The target is a DUF3969 family protein from Escherichia: MENIMQLVCTIDNKYMDKFMAILLSGVLHSLKEGTITIDESELLVFRPFISRLLHKNDCDKELIEIIDLGCDLENIESLVPEYLDDAIKNLIIKTSDFTYAIKDSYPLSNKMEHAVSFMFRD

The starting design is a 90-residue minibinder: MSKDKVLAYARLLIGAVENVGKEGEDKLLAGEKVSNKDVKKAMEETAERVLDDFIKDNPETAPDRGYMKSLADQLVEIGAKKFEEFKAAN

The predicted pose of the binder on its target:
């Protein structure tokens, strides 16, 4: 019977904003390049549930706004598809500005060096 | 109508219509009777307010009212359908 390997990310709440900013940048650039779809981005990060969790944990309001705007991309595509590329570009800029604003705010510790790990289950 | 104005209007429209939908969902989950027709009408009313307010705040968009109305109508259909599906599942 084969073990199922799962990638697991364990991030302390105080580093959540920076980790999420990096993830969002990767997802948004992938959307812009056409290497993932809006559906795939929703499976990854653009879900209202994620926004609610970040609210519950008092994460930065700008981060939460970026995720909420990303959740709207499906509606933008449906309503004004000719402006979808611009909506993605605007989100990339907003995410880049946010990431730059917090670049020095969350120093990593030794406990953060293994944030990405693998879990094996049956 | 400029790209930035279309996106700004669309995002306001999406937010307003989704808030009406969430209010209807919350009422359903609280055990209240909520009709699809009433929710759709509320979405139409809030979309019209968004359109009117946007033209008031951005008078140069007035010639595009027909286009803006068409976007509002499309979004209301999307939002009403999502509410109907939520109601059927709950």
């Amino acid at each position: 019977m084969e073990n199922i390997m799962q990638l697991v990310c364990t991030i302390d709440n105080k580093y959540m904003d920076k980790f999420m900013a990096i993830l969002l940048s990767g997802v948004l650039h992938s959307l812009k390049e056409g290497t993932i779809t809006i559906d795939e981005s929703e499976l990854l990060v653009f879900r209202p549930f994620i926004s609610r969790l970040l609210h519950k944990n008092d994460c930065d309001k700008e981060l939460i706004e970026i995720i909420d705007l990303g959740c709207d991309l499906e509606n933008i595509e449906s309503l004004v598809p000719e402006y979808l590329d611009d909506a993605i570009k605007n989100l990339i800029i907003k995410t880049s500005d946010f990431t730059y604003a917090i670049k020095d705010s969350y120093p990593l510790s030794n406990k953060m060096e293994h944030a990405v790990s693998f879990m094996f289950r049956d | 109508m400029s790209k930035d104005k279309v996106l700004a209007y669309a995002r306001l429209l999406i937010g307003a219509v989704e808030n009406v939908g969430k209010e209807g969902e919350d009422k359903l989950l609280a055990g209240e009777k909520v009709s699809n027709k009433d929710v759709k009408k509320a979405m139409e009313e809030t979309a019209e307010r968004v359109l009117d307010d946007f033209i008031k705040d951005n008078p140069e968009t007035a010639p595009d009212r027909g286009y803006m109305k068409s976007l509002a109508d499309q979004l209301v259909e999307i939002g009403a359908k999502k509410f109907e599906e939520f109601k059927a599942a709950n």

The site is a mostly helical surface on which the target's L69, I76, L79, V80, Y83 and A87 offer nonpolar contact, alongside the acidic D72 and D86 and the polar N75. The binder meets it with helices 1 and 3. Every structure and binding outcome here comes from computation, and none from experiment. Each trial makes a change to the reference, the best design up to that point, and is ranked against it.

## Trial 1: V6W

V6, in binder helix 1, rests against target V80 and Y83. Introduced into the reference, V6W produces a large predicted loss in binding. The variant cannot be placed on the target with confidence, so its contacts are unknown. The indole is probably too big for the space valine occupies, and V6 stays.

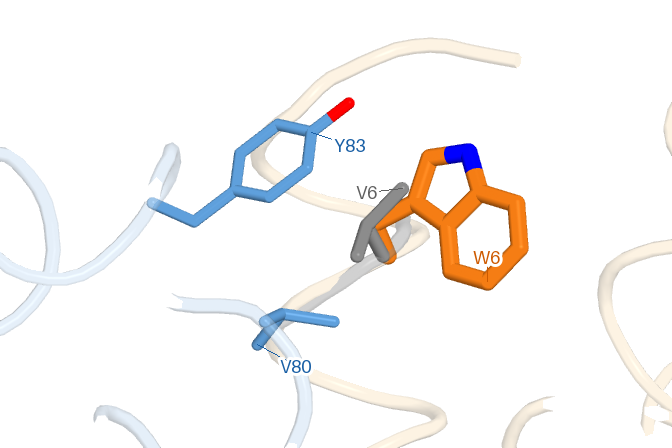
V6W laid onto the reference pose by target V80 and Y83, with the old side chain gray, the new one orange and target residues blue. The close-ups each come from a single predicted structure, whose polar contacts are dashed; some don't hold up in repeat predictions, and the text doesn't count them.

## Trial 2: A42L

A42 lies in binder helix 2 and has no lasting contact with the target. Variant A42L shows essentially no change in computed affinity. Leucine does not engage the target either, and although binder V6 loses touch with target V80, that appears to cost little. The change is not kept.

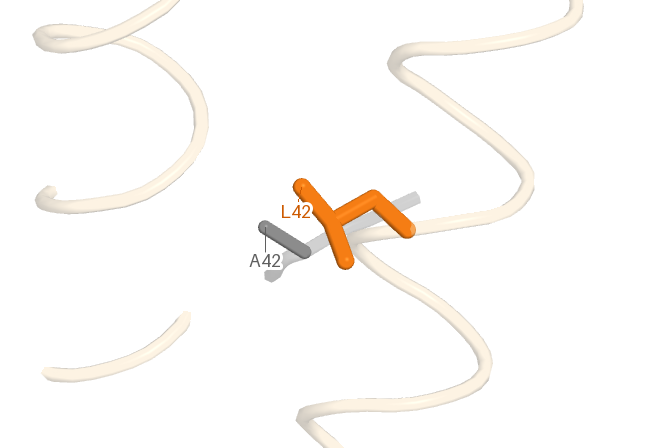
A42L, with no target residue near enough to draw.

## Trial 3: E18R

E18, in binder helix 1, hydrogen-bonds to target N75 but holds its negative charge close to target D72. The E18R mutant is expected to bind more avidly than the reference. Arginine gives up the hydrogen bond and only grazes D72 in this model, so the gain likely comes from replacing repulsion with a favorable charge near an acidic surface. E18R is carried forward.

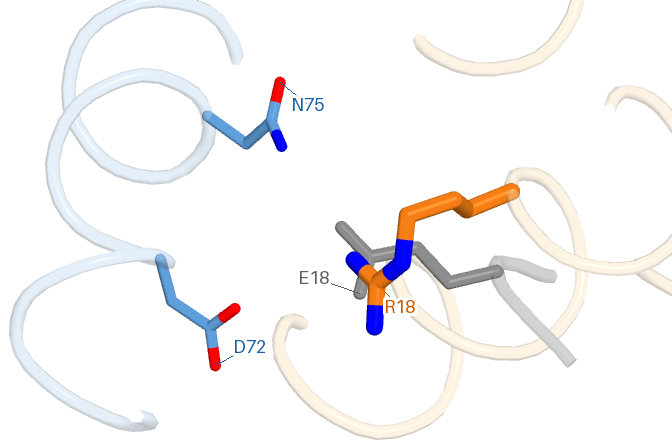
E18R with target D72 and N75.

## Trial 4: V6W

V6W is now made in the binder carrying R18, again replacing the valine that meets target V80 and Y83. It is predicted to weaken binding greatly. Once more no reliable bound arrangement emerges, which suggests a problem of size that a better charge farther along the helix cannot offset. The reference keeps V6.

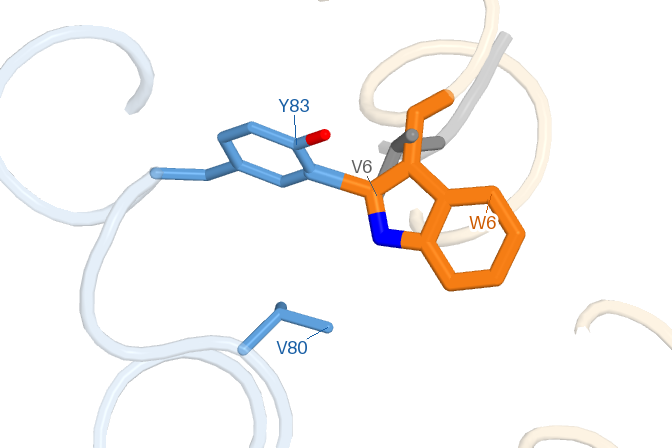
V6W with target V80 and Y83.

## Trial 5: K22L

K22 sits a turn beyond R18 in binder helix 1, without a stable target contact. Introduced into the reference, K22L produces a gain in predicted binding. Leucine brushes target R52, and binder D26 forms a salt bridge with that arginine. Binder I14 also gains contact with target D72, and binder L75 with target N75. Removing a positive charge may let R52 approach, which could matter more than leucine's own light contact. K22L is carried forward.

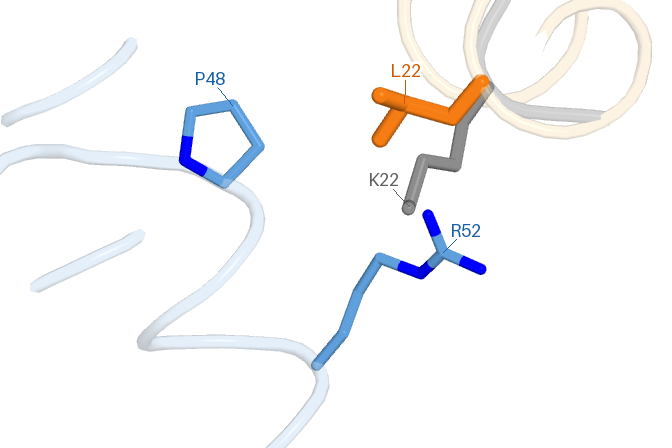
K22L with target P48 and R52, the old binder laid onto the new pose.

## Trial 6: L71F

L71, in binder helix 3, lies against V80 in a target loop. Variant L71F shows a loss in computed affinity. Phenylalanine touches both L79 and V80 of the target, binder Q74 and I78 reach L79, and binder R11 gains a salt bridge to target E65. These added contacts do not explain the loss, and they show that a busier interface need not rank higher. L71 stays.

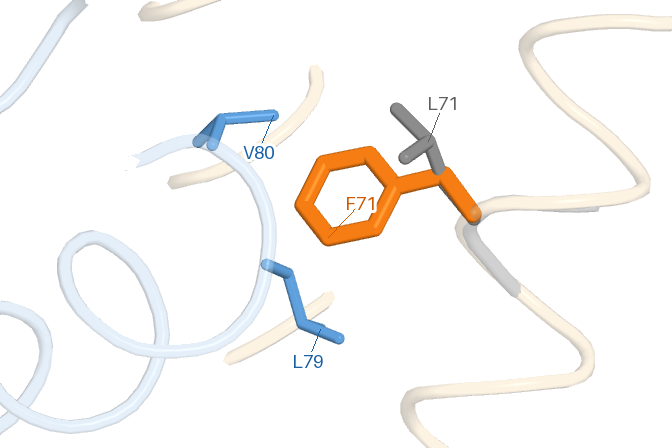
L71F with target L79 and V80.

## Trial 7: G24A

G24, in binder helix 1, makes no consistent contact with the target. The G24A mutant is expected to bind about as well as the reference. Alanine also stays off the interface, while binder R18 picks up contact with target C71. Alanine generally suits a helix better than glycine does, but no benefit shows here, and G24 remains.

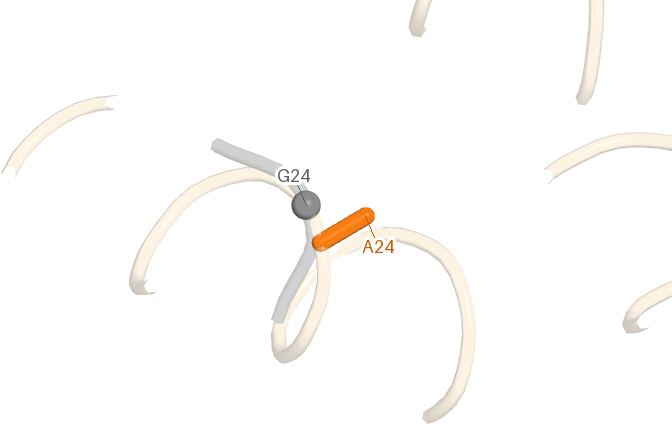
G24A, with no target residue within drawing range.

## Trial 8: R11H

R11, in binder helix 1, leans on target L69 and forms a salt bridge with target D72. R11H strengthens predicted binding by a large margin. Histidine fits against target L69, D72 and I76 and hydrogen-bonds to D72, while binder I14 gains contact with I76. The compact ring probably suits this partly nonpolar spot better than a long, flexible arginine, and still gives the acid a partner. R11H is carried forward.

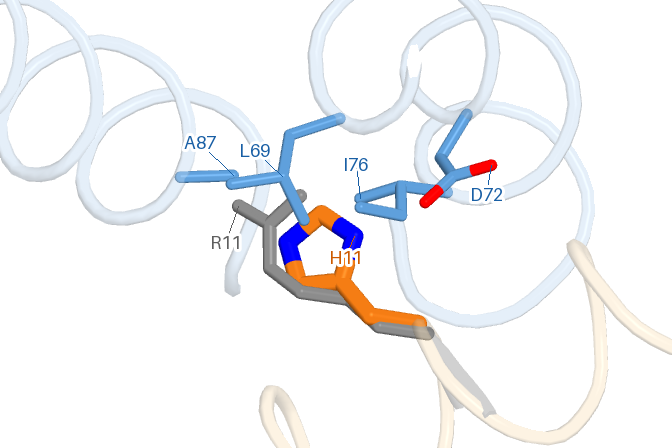
R11H with target L69, D72, I76 and A87.

## Trial 9: I14Q

I14, in binder helix 1, nestles among target D72, N75, I76 and L79. Introduced into the reference, I14Q produces a loss in modelled binding. Glutamine hydrogen-bonds to the D72 backbone and to N75, and binder K82 gains a salt bridge to target E74. However, position 14 no longer touches I76 or L79, and binder H11 loses I76 too. The new polar bonds apparently do not repay the lost hydrophobic packing, so I14 stays.

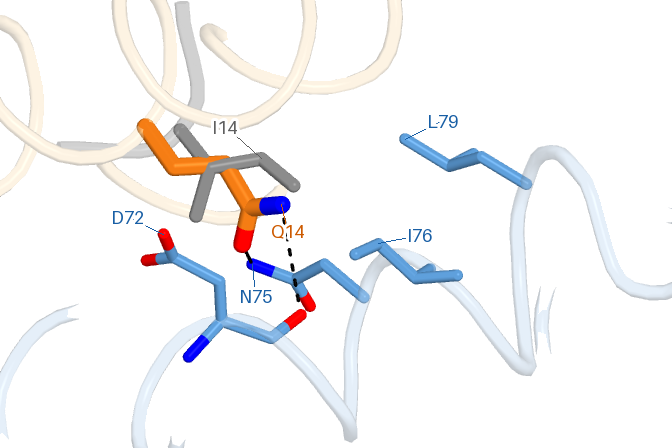
I14Q with target D72, N75, I76 and L79.

## Trial 10: L75N

Binder L75, in helix 3, contacts target N75 and L79. Variant L75N shows no clear change in predicted affinity. The new asparagine hydrogen-bonds to the target's N75 and still touches L79, and binder K82 pairs with target E74. This position seems more tolerant of an amide than position 14. The reference keeps leucine.

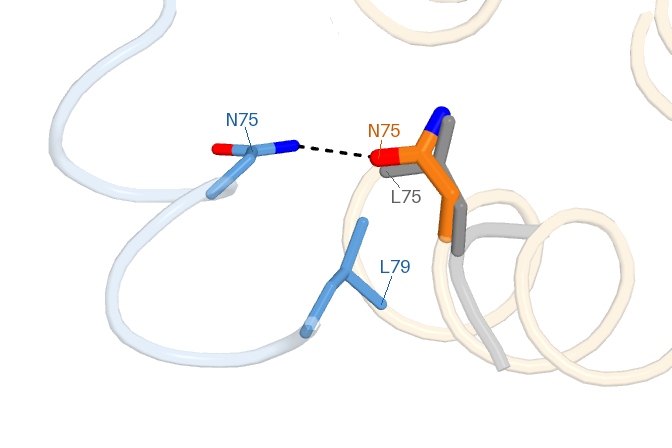
Binder change L75N with target N75 and L79.

## Trial 11: K3H

K3, near the start of binder helix 1, lies along target Y83 and D86 and forms a salt bridge with the latter. The K3H mutant is predicted to bind much as the reference does. Histidine keeps both neighbors and hydrogen-bonds to D86, while binder L7 slips off target I76. A hydrogen bond seems an adequate substitute for the ion pair, but brings no advantage, and K3 remains.

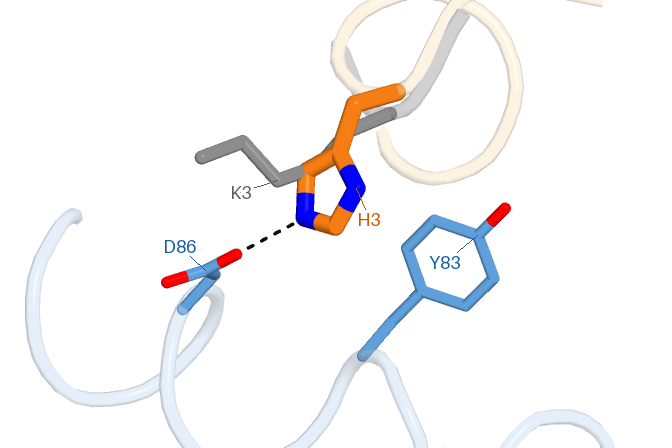
K3H with target Y83 and D86.

## Trial 12: L22M

In the current reference, L22 of binder helix 1 rests on target P48. L22M leaves predicted binding about the same. Methionine reaches both P48 and R52. Its similar standing fits the idea that an uncharged, nonpolar side chain suits this spot better than lysine, with exact shape mattering less. L22 is retained.

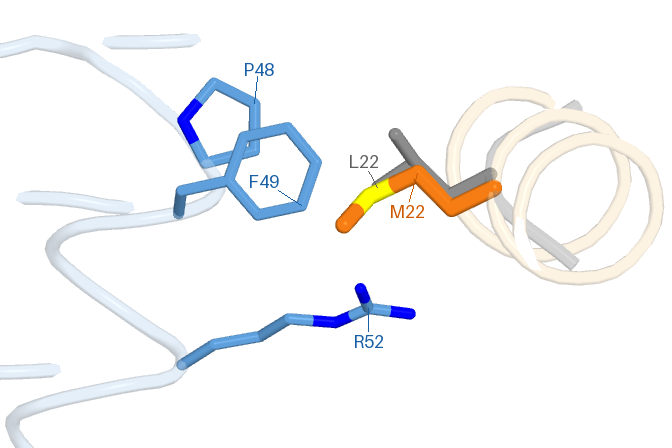
L22M with target P48, F49 and R52.

## Trial 13: Y67F

Y67, in binder helix 3, only skims target V80 and Y83. Introduced into the reference, Y67F produces no net change in computed binding. Phenylalanine keeps a faint contact with V80, and binder I14 loses touch with target L79. The tyrosine hydroxyl appears to contribute little at this edge of the site. The change is not kept.

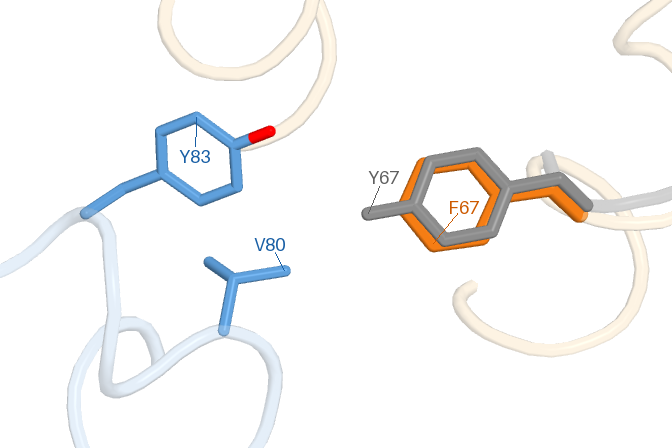
Y67F with target V80 and Y83.

## Trial 14: Q74F

Q74, in binder helix 3, touches target L79. Variant Q74F has about the same modelled affinity as the reference. The ring meets the same leucine, and binder V6 regains target V80. Phenylalanine finds no additional partner of its own, which may be why its larger nonpolar surface earns nothing. Q74 stays.

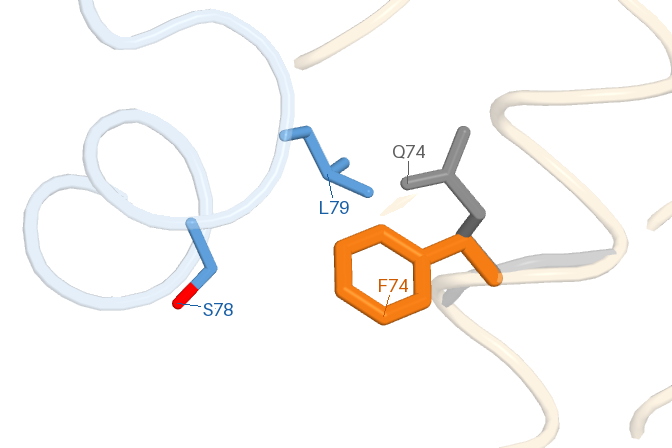
Q74F with target S78 and L79.

## Trial 15: L71F

L71F is now made in the binder carrying H11, where L71 of helix 3 touches both L79 and V80 of the target. This mutant is expected to bind about as avidly as the reference. Phenylalanine keeps those partners and binder I78 reaches L79, but binder L7, H11 and I14 all lose target I76. The contacts do not settle why the change costs something in trial 6 and not here. It helps in neither background, and L71 remains.

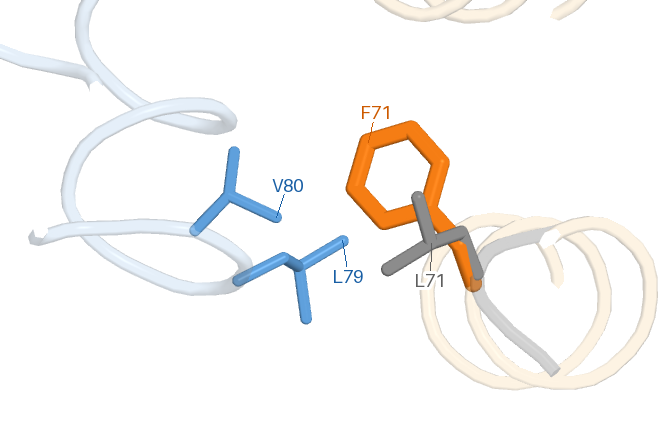
L71F beside target L79 and V80.

## Trial 16: Q74I

Q74I puts a branched aliphatic side chain where the glutamine of binder helix 3 meets target L79. It leaves predicted binding essentially unchanged. Isoleucine touches L79 and binder V6 regains target V80, just as with phenylalanine. Since amide, aromatic and aliphatic side chains rank alike, this contact is probably undemanding. The reference keeps Q74.

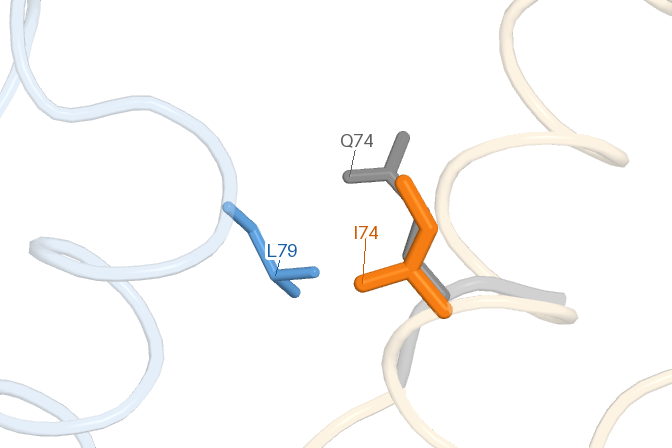
Q74I with target L79.

## Trial 17: F86E

F86, late in binder helix 3, has no persistent target contact. Introduced into the reference, F86E produces no appreciable change in predicted binding. Glutamate also stays clear of the target, which likely explains why so sharp a switch in chemistry has so little effect. F86 is retained.

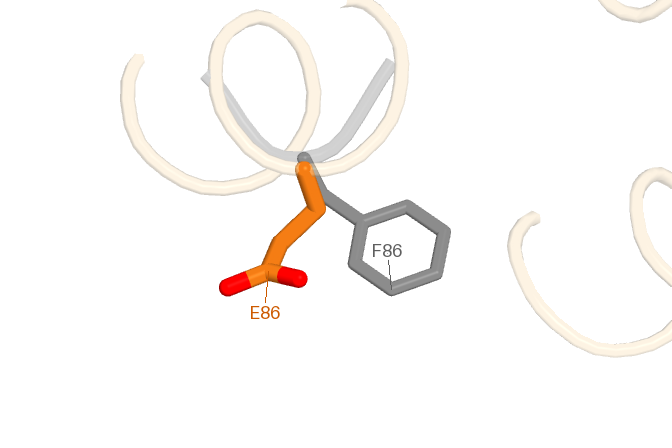
F86E, with no target residue close enough to show.

## Trial 18: L75A

L75A shortens the binder helix 3 leucine that lies against target N75 and L79. The variant shows about the same computed affinity. Alanine scarcely reaches L79, while binder V6 regains target V80. Together with L75N, this suggests that the leucine sits in the interface without contributing much to it. The change is not kept.

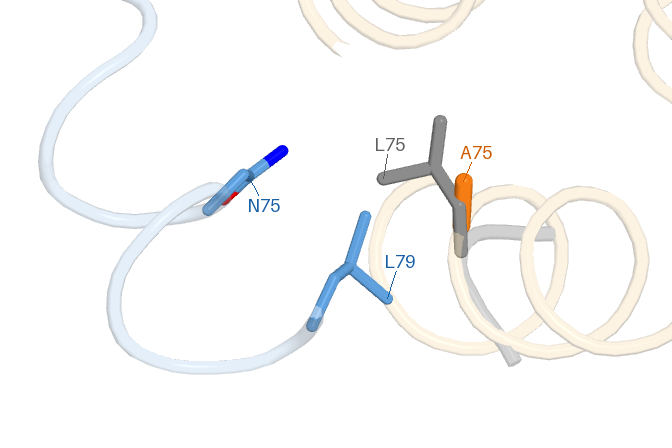
Binder change L75A with target N75 and L79.

## The resulting design

The best design in the series carries R11H+E18R+K22L and ranks far above the start in predicted binding: MSKDKVLAYAHLLIGAVRNVGLEGEDKLLAGEKVSNKDVKKAMEETAERVLDDFIKDNPETAPDRGYMKSLADQLVEIGAKKFEEFKAAN

Its interface is modelled with confidence. Binder helix 1 runs from target Y83 and D86, past I76 and D72, to P48 and R52, while helix 3 covers target N75, L79 and V80. In this model binder R18 forms a salt bridge with target D72 and a hydrogen bond to the backbone of target D68.

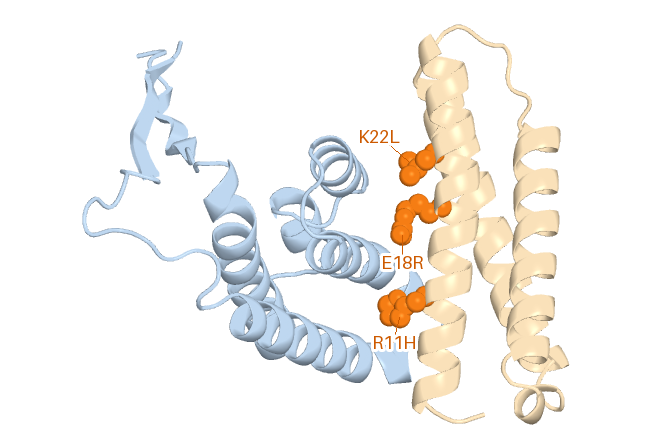
The whole final complex, with the target pale blue, the binder pale orange and the side chains changed by R11H+E18R+K22L as orange spheres.

## What the target wants

The predictions favor a binder whose helix 1 carries the interface. At its center they prefer histidine to arginine at position 11, where it combines packing against target L69 and I76 with a hydrogen bond to D72, and the hydrophobic isoleucine to glutamine at 14. They favor arginine at 18, beside the acidic D72, and a nonpolar leucine or methionine at 22, near target P48 and the salt bridge between binder D26 and target R52. At the other end, a small valine suits position 6, and either lysine or histidine at 3 can partner target D86. Binder L7 lies against target I76, Y83, D86 and A87, but neither it nor D26 is varied here, so their importance is inferred from contacts alone.

Helix 3 is more forgiving: binder positions 67, 74 and 75 accept the substitutions tried without a predicted gain, as do the noncontacting positions 24, 42 and 86 across the binder. Leucine is the safer choice at 71, where phenylalanine is neutral at best. The predictions argue against glutamate at 18, lysine at 22, trading hydrophobic packing for hydrogen bonds at 14 and, especially, a side chain as bulky as tryptophan at 6.